Engineer: The target is the Lcl C-terminal domain-containing protein from Labilithrix luteola: MMRRTISARLVLLGLVVTLPTLADADADQYVAFNRQDVHITDFHTHLVWDRRVGPVVTFAEATALCAPNARVPTVKELLTLVDETPHPEYDETTGGLVTKMIDRDAFPATPVDAEYWTSSPSSPNYLFTVDFSTGSTATARYNGASLDKRRLRCVRFQK

The starting design is an 84-residue minibinder: MELIVFPPGRRPRRLLENGEVTVVEEDDDYDFDPDASDSWGFDDDDPEADFLDRVSLSLLRRAADNGDDPERLREIVEEIFSLL

What does the site look like?

Analyst: The structures and outcomes here are all computed, not measured. The binder's first strand pairs with the target strand running from Tyr30 to Phe33. Its helices cover a hydrophobic patch of target Val31, Phe33 and Phe43, and a long loop lays aromatic side chains near target Arg52 and Pro108. Each variant is compared with the parent sequence, meaning the best binder so far.

Engineer: Suppose I introduce Asp44Leu + Leu52Tyr into the binder. What happens to binding?

Analyst: Predicted binding decreases, so the parent stays. Leu44 touches target Asn69, but the aspartate's hydrogen bonds to Asn69 and Lys159 are gone. Binder position 52 leaves target Phe43 and, as tyrosine, hydrogen-bonds to Asp37 and the backbone of Phe33 and His39. The new bonds apparently fail to repay the losses.

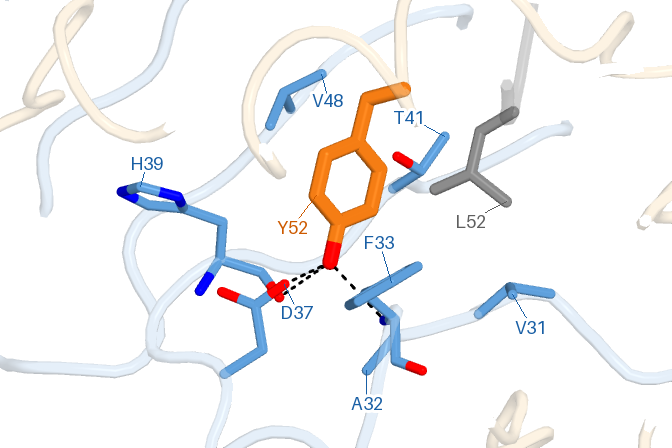
Leu52Tyr, with the old side chain gray, the new one orange, and target residues including Phe33, Asp37 and His39 blue. Throughout, dashed lines are the polar contacts of just the one model drawn; the discussion ignores those that don't recur across predictions.

Engineer: Following Met1Gln + Arg14Phe, how does the binder compare with the parent sequence?

Analyst: It is predicted to bind far worse. In the parent, Met1 rests on target Phe33 and binder Arg14 lies near the like-charged target Arg35. Removing that repulsion sounds helpful, but the variant cannot be placed reliably on the target, so no contacts explain the loss.

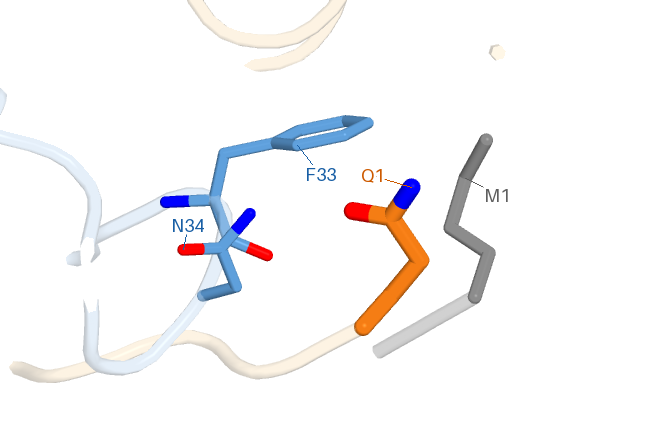
Met1Gln, laid onto the parent's pose, beside target Phe33 and Asn34.

Engineer: Does the Val5Lys + Asp28Gln variant enhance binding?

Analyst: No, it sharply reduces predicted binding and leaves the bound arrangement uncertain. Binder Asp28 only grazes the target in the parent, whereas Val5 sits in the pairing strand against target Asp28 and Val31. Lysine may support that strand less well than a β-branched valine.

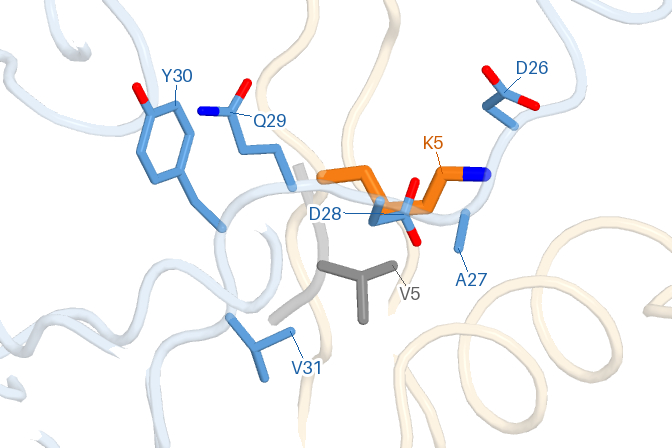
Val5Lys, laid onto the parent's pose, near target Asp28 and Val31.

Engineer: What is your best estimate for Arg14Ala + Leu60His: does it strengthen, weaken or preserve binding?

Analyst: It weakens it greatly, by this prediction, and no dependable complex emerges. Binder Leu60 normally covers target Val31 and Phe43, where a polar histidine probably fits poorly. However, both variants that remove binder Arg14 fare badly, so that replacement could also matter.

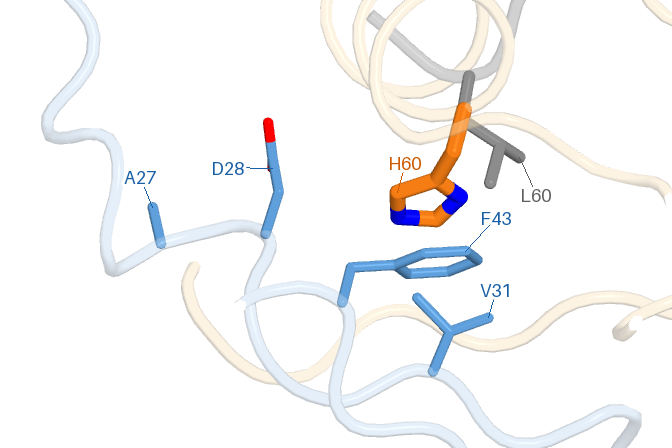
Leu60His with target Ala27, Asp28, Val31 and Phe43.

Engineer: What happens if I introduce Pro7Lys + Pro34Tyr?

Analyst: Predicted binding stays about the same, and the parent is kept. Both prolines only skim the target. Lys7 reaches target Asp26 and Asp28, and Tyr34 lies against target Arg51, Arg52, Pro108 and Ala109. Losing proline's rigidity may offset the added contact.

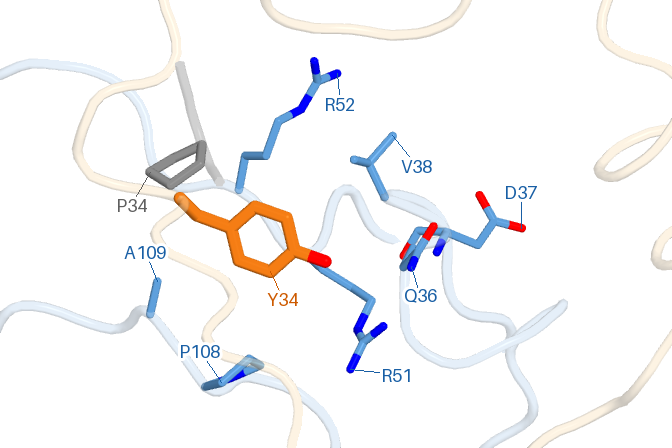
Pro34Tyr near target Arg51, Arg52, Pro108 and Ala109.

Engineer: After Pro12Phe + Trp40Gln, how does the binder compare?

Analyst: It binds far worse in the prediction, with no trustworthy placement. The parent's Pro12 touches target Asp105, and its Trp40 spans target Arg52, Val53, Gly54 and Leu65. Losing that broad ring is a plausible cause, though replacing the proline could also disturb its loop.

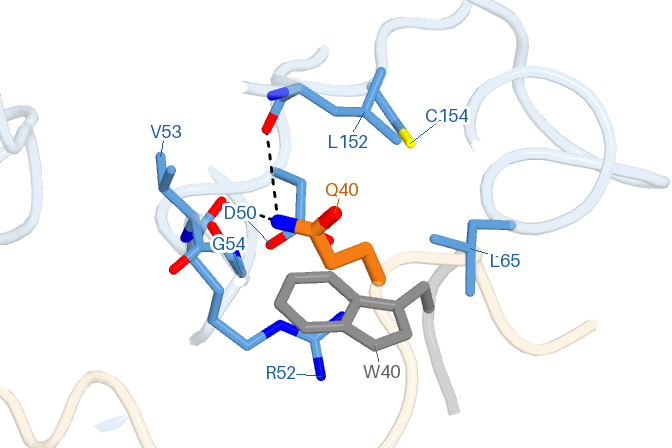
Trp40Gln near target Arg52, Val53, Gly54 and Leu65.

Engineer: Does Phe6Tyr + Phe42Tyr enhance binding?

Analyst: No, modelled binding is essentially unaltered, so neither is kept. Tyr6 retains most of the phenylalanine's neighbours, including target Tyr30 and Ile40, and adds a hydrogen bond to Arg51. Tyr42 still meets target His39, Val48 and Arg156 but loses packing on Asn69 and Ala70. The hydroxyls seem tolerated without net benefit.

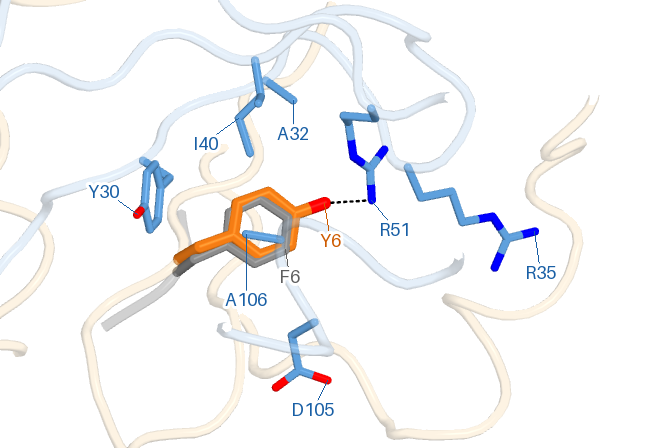
Phe6Tyr among target Tyr30, Ile40, Arg51 and Asp105.

Engineer: Would you expect Asp65Glu + Gly67Leu to strengthen, weaken or preserve binding?

Analyst: It strengthens predicted binding, and this variant becomes the parent sequence. Asp65 only brushes target Ala25, and neither new residue holds a steady target contact. Elsewhere, binder Leu52 gains target Phe33, and binder Leu57 and Arg61 gain target Asp28, while the first strand loses some contact. The effect may be indirect, through how the helices sit.

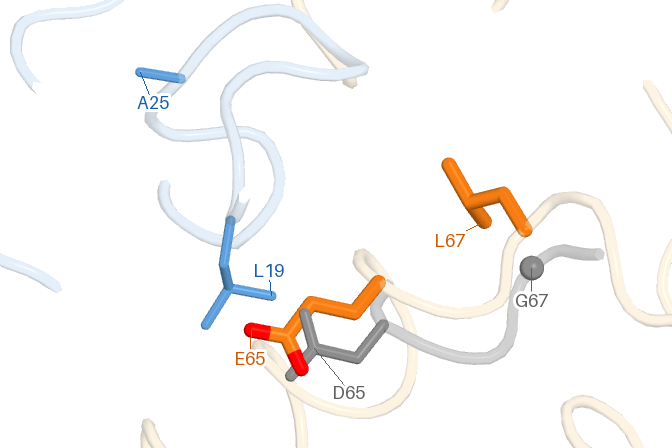
Asp65Glu + Gly67Leu with target Leu19 and Ala25.

Engineer: Say I add Val24Ile + Asp50Arg. What happens?

Analyst: Computed binding decreases. Ile24 loses the valine's contact with target Arg35, and Arg50 loses the aspartate's salt bridge to target Lys159. Reversing a charge beside that lysine is a likely cost, although the two replacements are not separated.

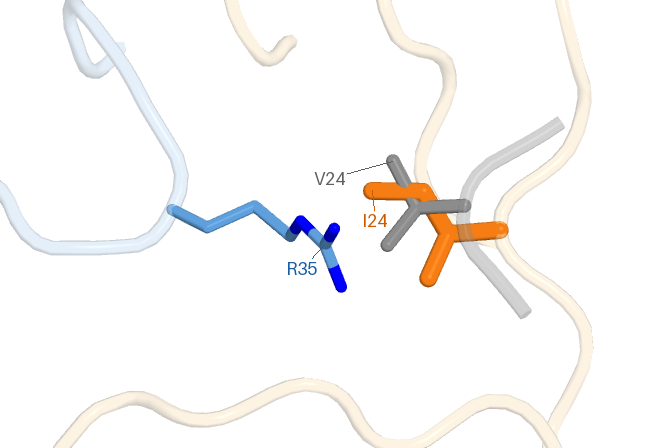
Val24Ile with target Arg35.

Engineer: Following Glu2Thr + Arg61Gln, how does it compare with the parent?

Analyst: It is expected to bind comparably, and the parent stays. Thr2 gives up packing on target Asn34, and Gln61 gives up a salt bridge to target Asp28. Either those contacts contribute little, or gains such as binder Leu57 meeting target Phe43 compensate.

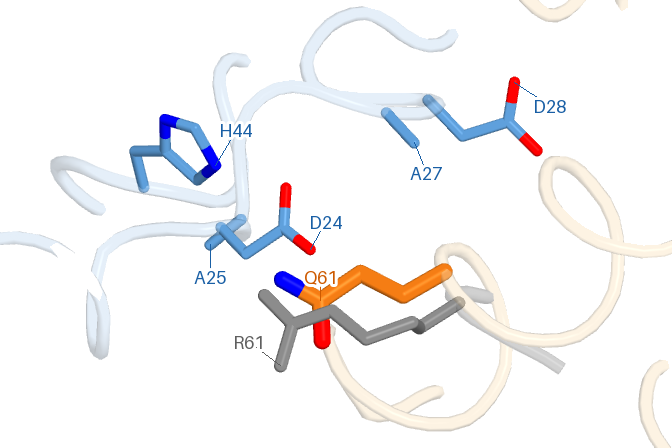
Arg61Gln near target Asp24, Asp28 and His44.

Engineer: Does the Ile4Leu + Phe42Trp variant enhance binding?

Analyst: No, it reduces predicted binding. Leu4 keeps the backbone hydrogen bond to target Ala32, and Trp42 adds target Trp49 and Asp50 to the old ring's contacts. Meanwhile binder Leu52, Leu57 and Arg61 each lose packing, so the local gains may come at the helices' expense.

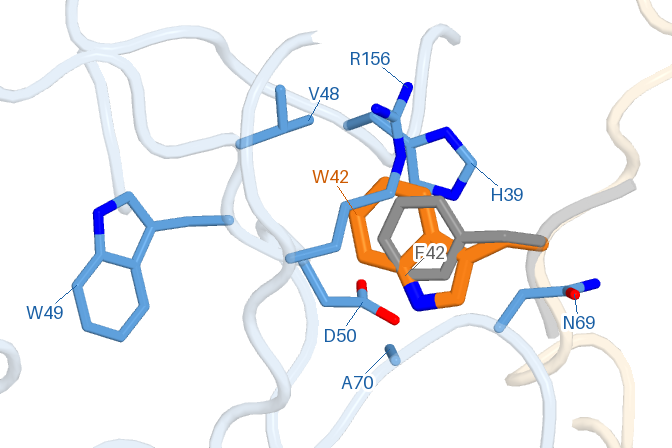
Phe42Trp among target His39, Val48, Trp49, Asp50 and Arg156.

Engineer: What is your estimate for Leu52Glu + Leu57Gln?

Analyst: Binding weakens, by this prediction. Glu52 stays on target Phe43 but loses Phe33, and position 57 moves from target Asp28 and His44 to Phe43. That puts a charged and a polar side chain against a hydrophobic ring, where shedding their water is probably costly.

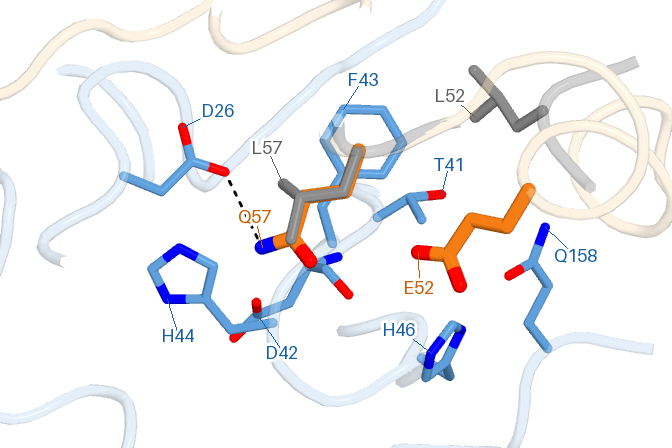
Leu52Glu + Leu57Gln, with the old binder laid onto the new pose, near target Thr41, Phe43, His44 and Gln158.

Engineer: If I introduce Phe51Leu + Val55Ile, what happens to binding?

Analyst: Predicted binding increases, and both carry forward. Leu51 has less contact with target Phe33 than the phenylalanine, but Ile55 settles against target Phe43, which valine hardly reaches. The extra carbon may fill a gap. Binder Asp45 also gains a salt bridge to target Lys159, so the benefit could have several sources.

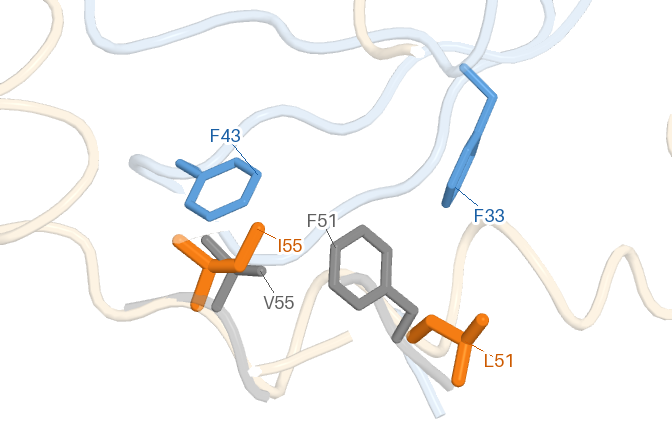
Phe51Leu + Val55Ile beside target Phe33 and Phe43.

Engineer: With Glu48Pro + Asp68Gly, how does the binder compare with that parent?

Analyst: It is predicted to bind far worse. Pro48 largely loses the glutamate's packing on target Phe33, while position 68 has no steady target contact either way. Binder Met1 also leaves Phe33, and the Asp45 salt bridge disappears. Proline may distort the first helix, or glycine may loosen the fold.

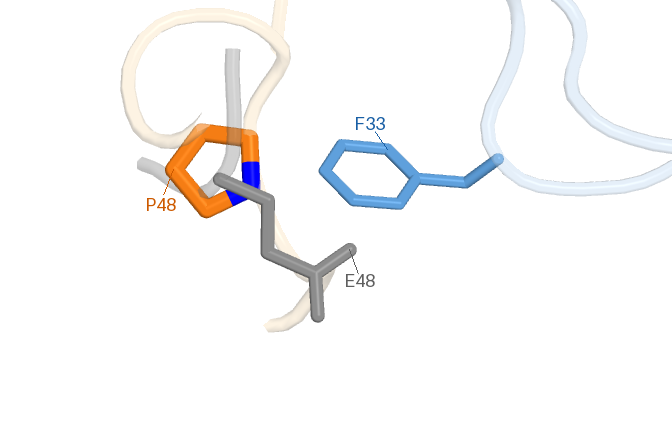
Glu48Pro beside target Phe33.

Engineer: Does Ser39Pro + Asp53Asn enhance binding?

Analyst: Yes, it enhances modelled binding and becomes the parent sequence. Asn53 keeps the contact with target Gln158 and adds a hydrogen bond to the Lys159 backbone. A neutral amide, able to donate hydrogen bonds, may suit that chain end better than aspartate. Pro39 loses the serine's backbone bond to target Arg52 but might stiffen the loop.

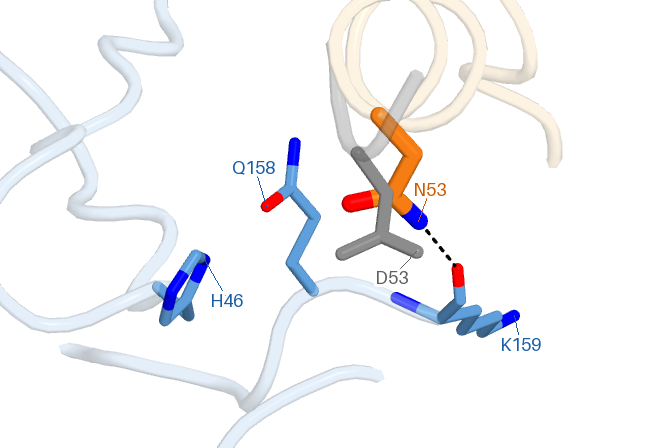
Asp53Asn with target His46, Gln158 and Lys159.

Engineer: Would Asp33Pro + Ala49Tyr strengthen, weaken or preserve binding?

Analyst: It weakens it, as computed, and the parent stays. Pro33 loses only a glancing contact with target Arg52. Tyr49 reaches target Phe33, Asp37 and His39, but gives up alanine's packing on target Val48 and backbone hydrogen bond to Gln158. A small residue may let this helix sit closer.

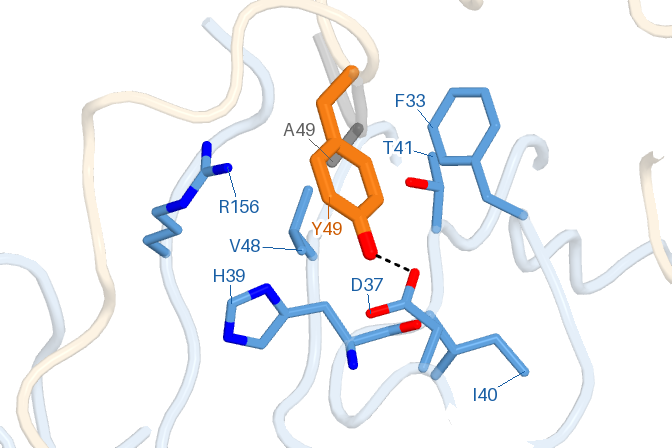
Ala49Tyr among target Phe33, Asp37, His39 and Val48.

Engineer: Which design is best overall?

Analyst: The one carrying Ser39Pro + Phe51Leu + Asp53Asn + Val55Ile + Asp65Glu + Gly67Leu. It is predicted to bind far better than the starting design, with a confidently modelled interface.

Its sequence is: MELIVFPPGRRPRRLLENGEVTVVEEDDDYDFDPDASDPWGFDDDDPEADLLNRISLSLLRRAAENLDDPERLREIVEEIFSLL

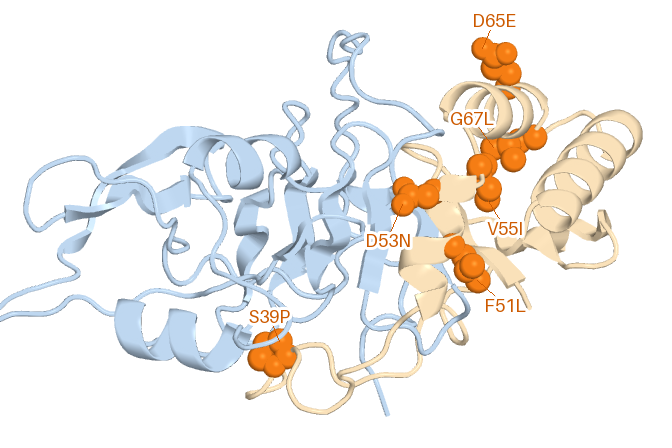
The whole final complex, with the target pale blue, the binder pale orange, and side chains that differ from the start as orange spheres.

Engineer: So what does this target want from a binder?

Analyst: The replacements come in pairs, so preferences at single positions are inferences. The predictions favor aliphatic side chains at binder positions 52, 55 and 60, covering target Val31, Phe33 and Phe43. They also favor keeping the hydrophobic first strand, with Ile4 paired to target Ala32 and an aromatic ring at position 6 against target Tyr30 and Ile40. In the long loop, binder Phe32 lies on target Arg51, Arg52 and Pro108, and binder Trp40 seems worth keeping.

Near target Arg156, Gln158 and Lys159, the favored binder residues are small at 49, acidic at 50 and a neutral amide at 53, the last alongside Pro39. Glu65 and Leu67 help as a pair without steady target contact.

The predictions argue against polar residues on the hydrophobic patch, tyrosine at binder 49 or 52, lysine at 5 and proline at 48, and they suggest caution in removing Arg14. Extra contacts alone are a poor guide: the variants with larger rings at 34, 42, 49 or 52 touch more of the target there without improving predicted binding.